Biochemist: The target is YjcQ, an uncharacterized protein from Bacillus subtilis: MNKDKLRYAILKEIFEGNTPLSENDIGVTEDQFDDAVNFLKREGYIIGVHYSDDRPHLYKLGPELTEKGENYLKENGTWSKAYKTIKEIKDWIK

The starting antibody Fv, numbered sequentially along each chain, is: VH: QVQLVQSGAEVKKPGSSVKVSCKASGGSFDDYYYHWVRQAPGQGLEWIGRIIPVYGITNYNQKFKGRATITADKSTSTAYMELSSLRSEDTAVYYCARGAINAFNLFDYWGQGTLVTVSS VL: QIQLTQSPSSLSASVGDRVTITCSASSSVLYIYWYQQKPGKAPKAWIYYTDNLASGVPSRFSGSGSGTDYTLTISSLQPEDFATYYCQQGSSFTYTFGGGTKVEIK

The two are predicted to dock like this:
Amino acid sequence: MNKDKLRYAILKEIFEGNTPLSENDIGVTEDQFDDAVNFLKREGYIIGVHYSDDRPHLYKLGPELTEKGENYLKENGTWSKAYKTIKEIKDWIK
Amino acid sequence: QVQLVQSGAEVKKPGSSVKVSCKASGGSFDDYYYHWVRQAPGQGLEWIGRIIPVYGITNYNQKFKGRATITADKSTSTAYMELSSLRSEDTAVYYCARGAINAFNLFDYWGQGTLVTVSS
Amino acid sequence: QIQLTQSPSSLSASVGDRVTITCSASSSVLYIYWYQQKPGKAPKAWIYYTDNLASGVPSRFSGSGSGTDYTLTISSLQPEDFATYYCQQGSSFTYTFGGGTKVEIK
Repeated sequence: MNKDKLRYAILKEIFEGNTPLSENDIGVTEDQFDDAVNFLKREGYIIGVHYSDDRPHLYKLGPELTEKGENYLKENGTWSKAYKTIKEIKDWIK
Repeated sequence: QVQLVQSGAEVKKPGSSVKVSCKASGGSFDDYYYHWVRQAPGQGLEWIGRIIPVYGITNYNQKFKGRATITADKSTSTAYMELSSLRSEDTAVYYCARGAINAFNLFDYWGQGTLVTVSS
Repeated sequence: QIQLTQSPSSLSASVGDRVTITCSASSSVLYIYWYQQKPGKAPKAWIYYTDNLASGVPSRFSGSGSGTDYTLTISSLQPEDFATYYCQQGSSFTYTFGGGTKVEIK
């Protein structure tokens, strides 16, 4: 599973207002999802993550990209076209 | 059926403050972001700031930081914008607008506008 | 803060003309949003995510662009299209508008 693509997918979904967002929406495990969200929060790509039951949650309101998060999407712009046309996110990230 | 209804026009003197209200109906107030945008006569649109009412989180245009205060009252589904130390160049129509659910960063519903006139 | 420059500031065209309005960003943006405003009225959402028409917007309108350069096009201008059009972007919790393009019909 490509960790960089999973991070891109989460950022893209947040930026397009597709929250709430969970591992089931993407088709990955809880551990894979939580690792990616925690990375994005820790490294300053997103804000508005809420913790419940020792897990990060991307609720309907709150999650947003920082300038660093938006730059990640811009720097991986070649993925934008492919991502726009996929039916299943999990197929793209692996 | 979403409506944003704003308070009436105001005439103010330089150095005073104004507080404009924006009452939301036709949806859940806590499910949206609310923005304030102004338009001086014959001029374009200028974003002032926003609030996320459920969290009370605000962000401001740097130009207005220190003068603008945006608040919300969840019990009345009302957002407020207060602008202090008014100058003649603050004369404008002030709009509130709602952020869309499925098109983040789009302002999908706007209030009717509130004319604030600042004259000496 | 990202600045948006619209061109032209105003134009006058005949019914049936093809009209193109440009919006240039001072640095790369991911999406541009467009609003239509008629005199004395609040703006209306018109185009989102660069090229998606808001509900009720006639198909003669289109949006395009990427990076720093974006356009709104009216394929065949109609009398009801008299309005001012604004581009807008949102980045890092801040929002900016272009200066507007006033479209007048002869």

Structural biologist: Every structure and effect here is computed from a model of the interface, not measured.

Biochemist: Do VL V29Q and L30R together raise binding?

Structural biologist: They don't; they sharply lower predicted binding, so the starting design remains our reference. In CDR-L1, Val29 only grazes target Lys74, but Leu30 nestles among target Phe15, Glu70, Leu73 and Lys74. The variant has no reliable pose. Arginine may suit that partly hydrophobic patch poorly, though either change could be responsible.

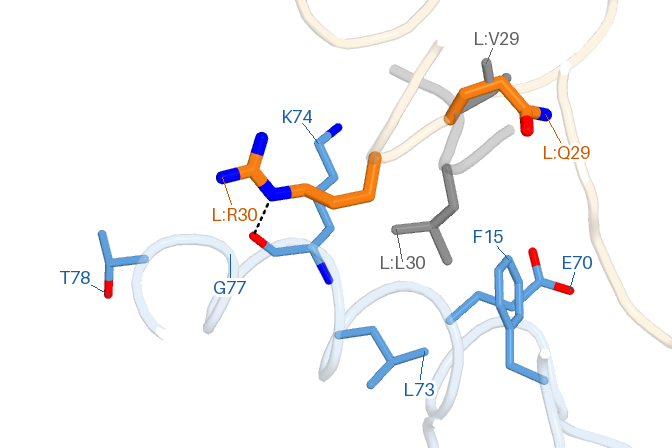
VL V29Q and L30R near target Phe15, Glu70, Leu73 and Lys74, with old side chains gray, new ones orange and target residues blue. Each close-up shows one of several predicted models, with close polar atoms joined by dashes; only those that persist from model to model count as bonds in the text.

Biochemist: What does VL L30W do to complex formation?

Structural biologist: It is predicted to be strongly disfavoured. No dependable pose emerges, but since tryptophan is also hydrophobic, I suspect its large, rigid ring cannot fit where leucine lies against the target's helices.

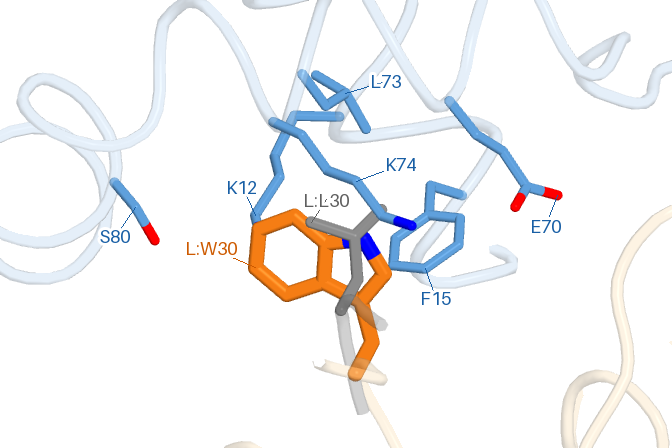
VL L30W with target Phe15, Glu70, Leu73 and Lys74.

Biochemist: Is the interaction likely to be reinforced by VL S28W?

Structural biologist: No, it is predicted to be badly undermined. Ser28 in CDR-L1 hydrogen-bonds to target Lys74 through its backbone. Tryptophan could in principle keep that bond, so perhaps its bulk disturbs the loop, but the pose is too uncertain to tell.

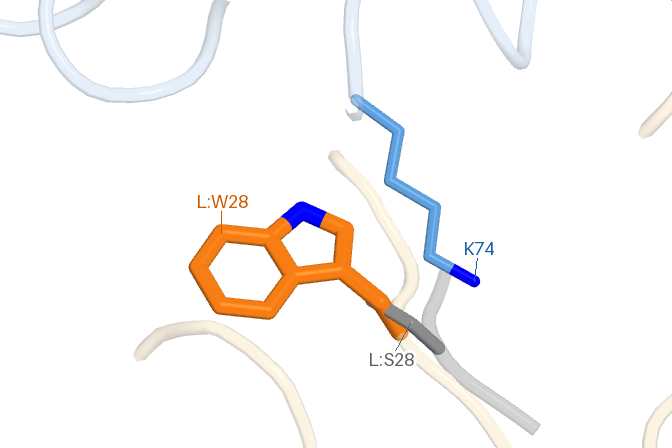
VL S28W with target Lys74.

Biochemist: Does VL T50D undermine what the reference does well?

Structural biologist: Yes, predicted binding falls. Thr50 in CDR-L2 has no consistent contact with the target, and the aspartate variant cannot be placed with confidence, so contacts don't explain the loss.

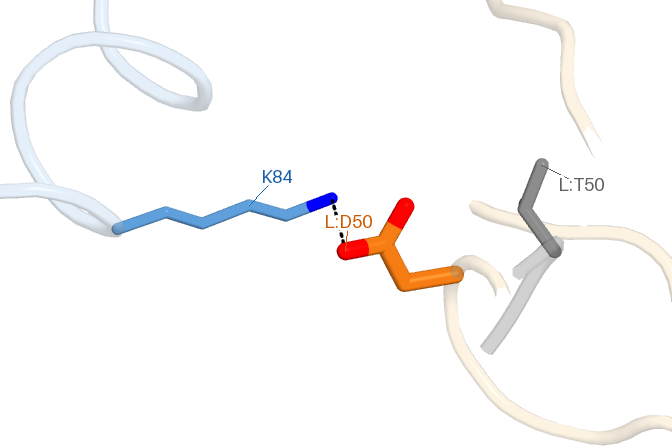
VL T50D with target Lys84, the old binder laid onto the new pose.

Biochemist: Suppose I introduce VL S92H. What happens to binding?

Structural biologist: It is expected to decrease. Histidine at this CDR-L3 position still rests against target Glu67 and keeps the main-chain bond to target Glu70, but loses serine's hydrogen bond to the Glu67 backbone. Farther away, VH Asp31 loses its salt bridge to target Lys60. Those losses may outweigh a new contact between VH Asn102 and target Gly17.

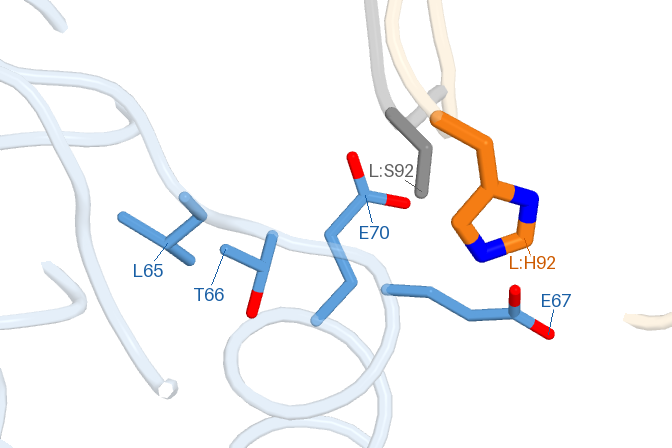
VL S92H with target Glu67 and Glu70.

Biochemist: Tell me whether VH V54K raises binding.

Structural biologist: It doesn't; modelled binding drops. Val54 in CDR-H2 sits against target Leu61, which lysine hardly reaches. The links from VH Asp31 to target Lys60 and from VH Tyr33 to target Glu64 suffer too, losing a salt bridge and a hydrogen bond. A compact nonpolar side chain probably makes the better neighbour for leucine.

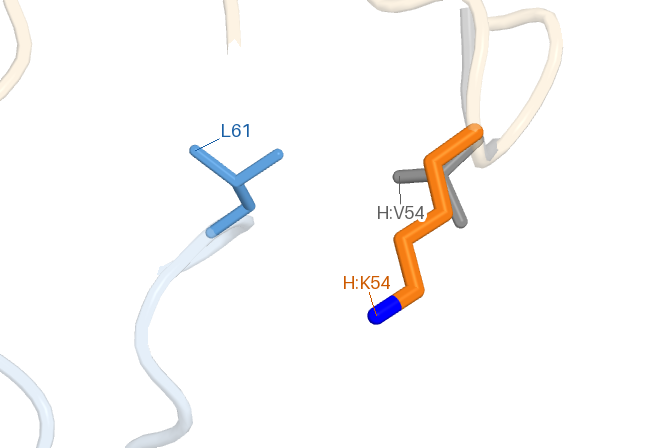
VH V54K with target Leu61.

Biochemist: Predict the effect of VH I101W on complex formation.

Structural biologist: It is predicted to be essentially unaffected, so the reference stands. Ile101 in CDR-H3 leans on target Lys60. Tryptophan adds a hydrogen bond to that residue's backbone and spreads over target Leu61 and Gly62. However, VH Tyr33 loses its contact with Leu61 and its hydrogen bond to target Glu64, so gains and losses may cancel.

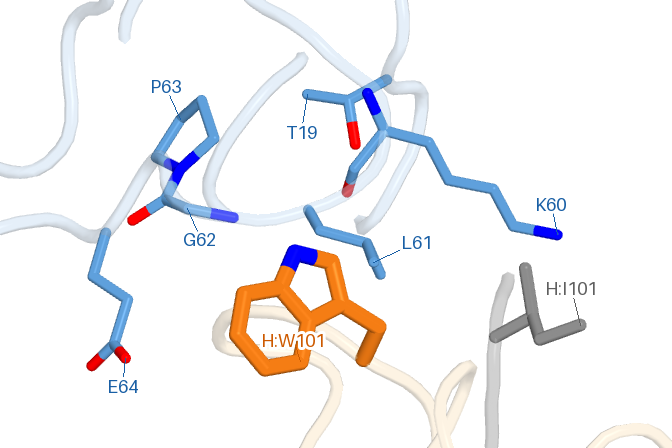
VH I101W with target Lys60, Leu61 and Gly62, the old binder laid onto the new pose.

Biochemist: Is VH N102K likely to reinforce the interaction?

Structural biologist: No, the prediction is a weaker one. Asn102 in CDR-H3 just brushes target Glu16 and Gly17. Lysine might seem a natural partner for that glutamate, but there is no trustworthy pose to show such a pairing or explain the decline.

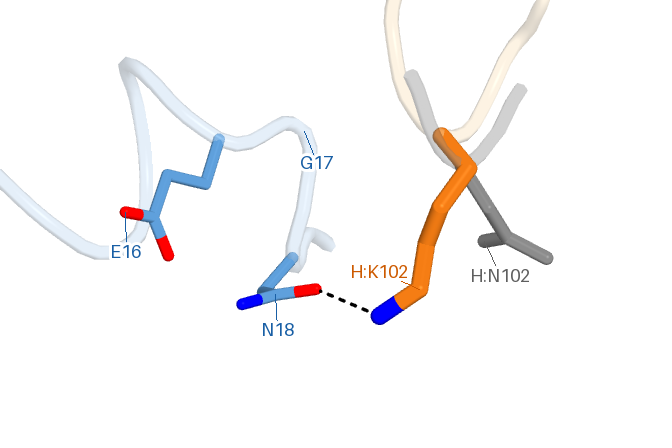
VH N102K with target Glu16, Gly17 and Asn18.

Biochemist: Do VH I101E and F104R together undermine the reference's strengths?

Structural biologist: No, they are predicted to build on them, and this variant becomes the reference. In CDR-H3, Glu101 keeps isoleucine's contact with target Lys60 and adds a salt bridge, while VH Asp31 loses its own bridge to that lysine. Where Phe104 lay against target Glu64, arginine meets target Gly17 and hydrogen-bonds to target Thr19 and the Pro63 backbone. Both changes plausibly suit this polar surface, but neither can take the credit alone.

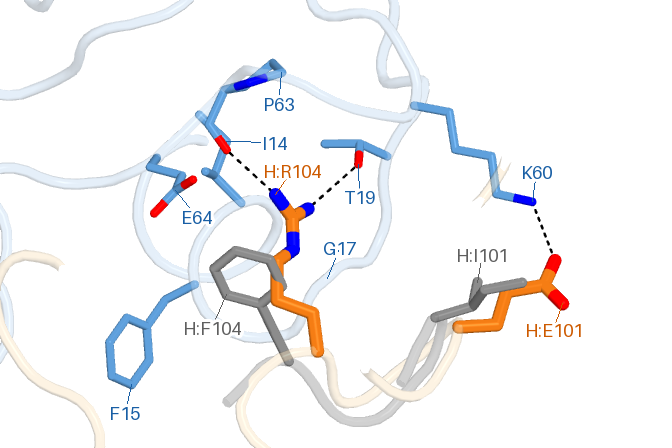
VH I101E and F104R with target Gly17, Thr19, Lys60, Pro63 and Glu64.

Biochemist: If I add VH N105H, what happens to binding?

Structural biologist: Predicted binding stays put, and the change isn't kept. Asn105 in CDR-H3 skims target Phe15, whereas histidine presses against it and bonds to its backbone. That may be offset by VH Ile52 leaving target Leu61 and VL Ser91 losing its hydrogen bond to target Glu70.

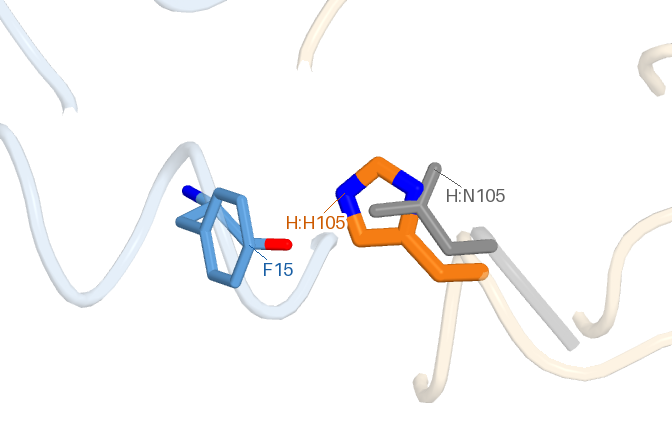
VH N105H with target Phe15.

Biochemist: Do VL L30K and F93R together raise binding?

Structural biologist: They don't; computed binding falls steeply. In the reference, VL Leu30 covers the patch around target Phe15 and Leu73, and Phe93 in CDR-L3 lies against target Ile47 and Glu64. Putting charges at both hydrophobic contacts is probably costly, but the pose is unresolved and I can't divide the blame.

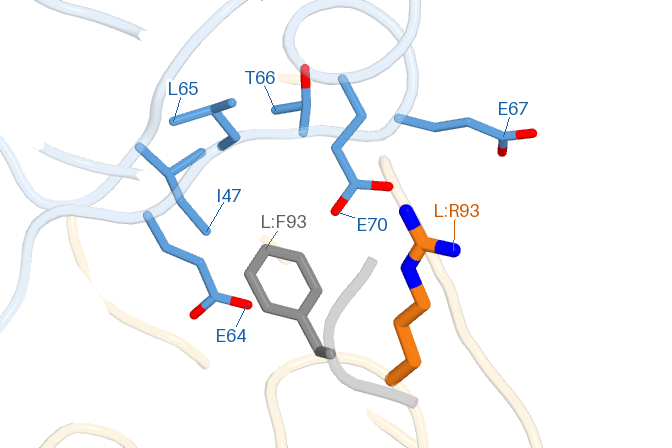
VL F93R with target Ile47, Glu64 and Leu65.

Biochemist: How does VH R104W affect complex formation?

Structural biologist: It is predicted to be slightly favoured, so Trp104 joins Glu101 in the reference. Tryptophan trades arginine's hydrogen bonds to target Thr19 and Pro63 for packing against target Lys60 and Leu61. VH Asn102 gains a bond to the target's Gly17 backbone, while VH Tyr33 lets go of target Glu64. Burying more nonpolar surface may narrowly tip the balance.

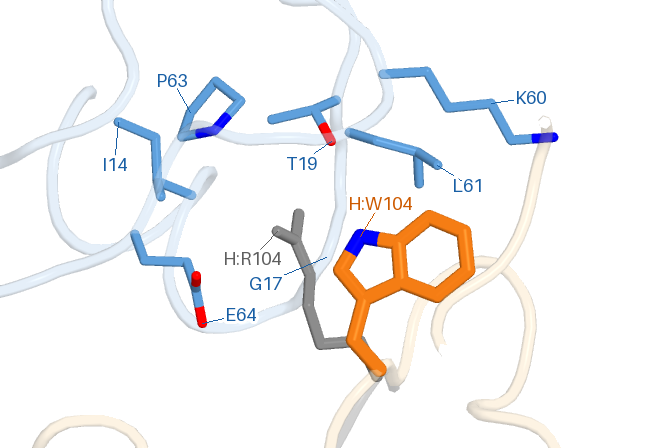
VH R104W with target Gly17, Thr19, Lys60, Leu61 and Pro63.

Biochemist: Is the interaction likely to be reinforced by VL S92Y?

Structural biologist: No, it is predicted to remain much as it is, and serine stays. Both residues bond to target Glu70 through their backbone. Tyrosine adds packing against target Thr66, Glu67 and Glu70, but VL Leu30 loses contact with that Glu70, and VL Tyr31 no longer packs against target Glu16. A ring evidently fits here, so size alone seems unlikely to explain the earlier histidine result.

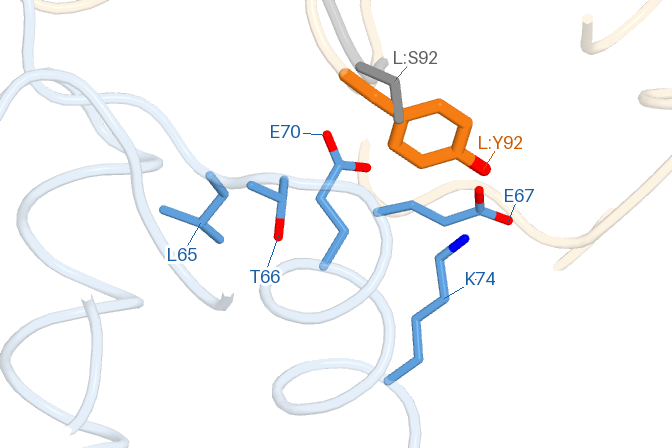
VL S92Y with target Thr66, Glu67 and Glu70.

Biochemist: Does VL G90Y undermine what the reference does well?

Structural biologist: No, predicted binding improves, and this becomes the reference. Gly90 in CDR-L3 makes no lasting target contact. Tyrosine reaches target Phe15 and hydrogen-bonds to target Glu64, suggesting that its ring fills unused space while its hydroxyl finds a polar partner. VH Trp104 also shifts from target Lys60 and Leu61 onto Glu64.

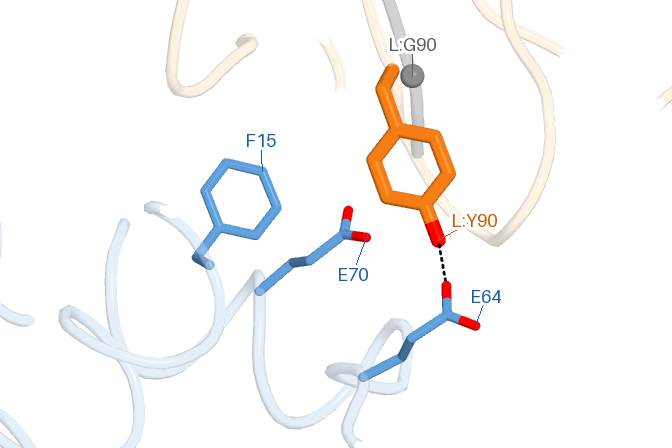
VL G90Y with target Phe15, Glu64 and Glu70.

Biochemist: Suppose I combine VH Y32L with VL Y90R. What happens to binding?

Structural biologist: It is expected to decrease greatly. Either residue at position 32 in CDR-H1 scarcely meets target Leu61. VL Arg90 forms salt bridges with target Glu64 and Glu70 and bonds to the target's Leu65 backbone, but gives up tyrosine's contact with target Phe15. Meanwhile, VH Glu101 loses its bridge to target Lys60, and VL Ser91 its bond to Glu70. The new charge pairs apparently don't compensate, although the VH change may contribute to the drop.

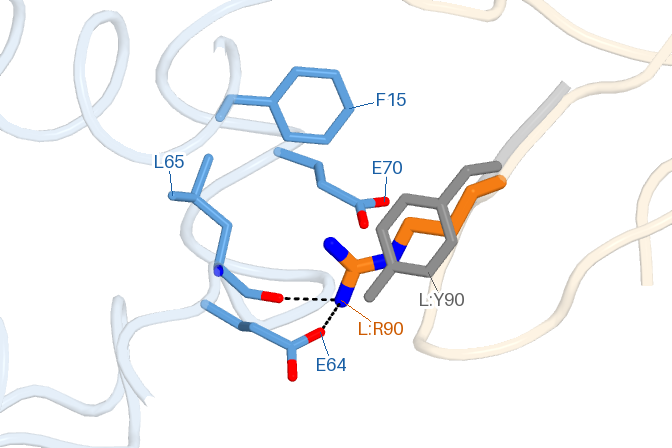
VL Y90R with target Phe15, Glu64, Leu65 and Glu70.

Biochemist: Does VH N105H raise binding in the current reference?

Structural biologist: It doesn't; predicted binding is flat, so asparagine stays. Histidine again turns a glancing contact with target Phe15 into packing and a bond to its backbone, while VH Trp104 moves from target Glu64 to Thr19 and Lys60. In both backgrounds, the added contacts bring no clear benefit.

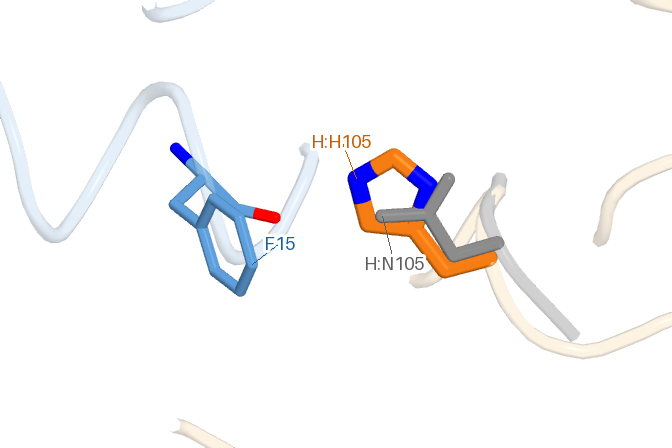
VH N105H with target Phe15.

Biochemist: What do you predict for complex formation with VL D51E?

Structural biologist: It is predicted to be about the same, and the change isn't carried forward. Either acid at this CDR-L2 position forms a salt bridge with target Lys84, so side-chain length seems to matter little. Elsewhere, VH Tyr33 regains contact with target Glu64, while VH Val54 slips off target Leu61.

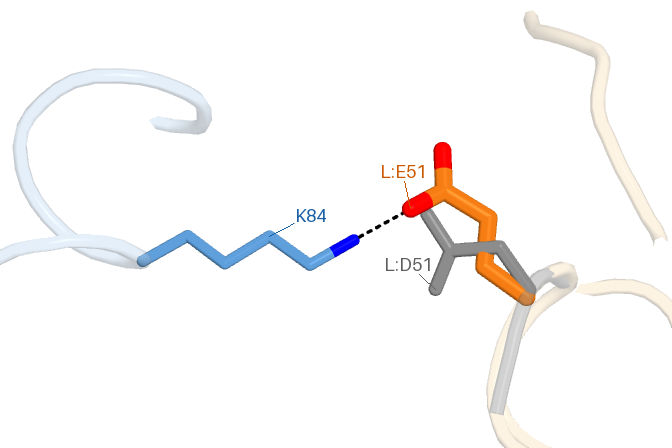
VL D51E with target Lys84.

Biochemist: Which design ranks best overall?

Structural biologist: The one carrying VH I101E, VH F104W and VL G90Y. Its predicted binding is far better than the starting design's, and its interface is modelled with confidence: VH: QVQLVQSGAEVKKPGSSVKVSCKASGGSFDDYYYHWVRQAPGQGLEWIGRIIPVYGITNYNQKFKGRATITADKSTSTAYMELSSLRSEDTAVYYCARGAENAWNLFDYWGQGTLVTVSS VL: QIQLTQSPSSLSASVGDRVTITCSASSSVLYIYWYQQKPGKAPKAWIYYTDNLASGVPSRFSGSGSGTDYTLTISSLQPEDFATYYCQQYSSFTYTFGGGTKVEIK

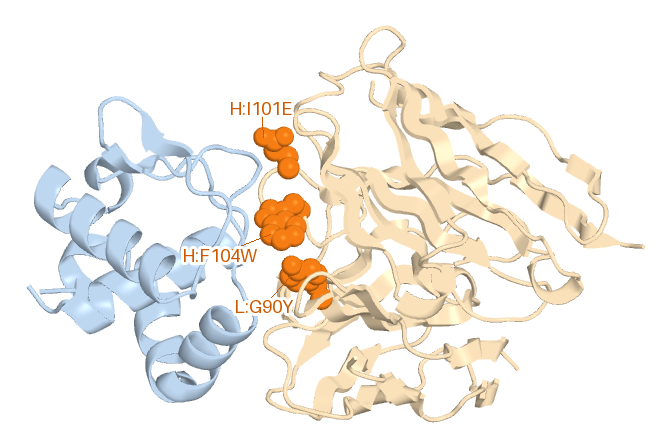
The whole final complex, with the target pale blue, the binder pale orange and the side chains that differ from the start as orange spheres.

Biochemist: So what does this target want from a binder?

Structural biologist: The predictions favour well-fitted hydrophobic contacts bordered by polar partners. On VL, that means leucine at 30 against target Phe15 and Leu73, and tyrosine at 90 spanning target Phe15 and Glu64. VL Phe93 covers target Ile47, VL Tyr31 and Tyr49 hydrogen-bond around target Glu16, and VL Ser91 and Ser92 hold target Glu70. Either acid at VL 51 can pair with target Lys84.

On VH, Tyr33, Ile52, Val54 and Tyr55 surround target Leu61, and Arg50 pairs with target Glu64. The favoured CDR-H3 has glutamate at 101 facing target Lys60, though that change is never assessed alone, and tryptophan slightly ahead of arginine at 104.

The predictions argue against tryptophan at VL 28 or 30, aspartate at VL 50, histidine at VL 92 and lysine at VH 54 or 102. Variants with positive charges at VL 30, 90 or 93 also fare badly, although each carries two changes. Extra contacts are no guarantee of stronger predicted binding, since a gain at one position often comes with a loss elsewhere.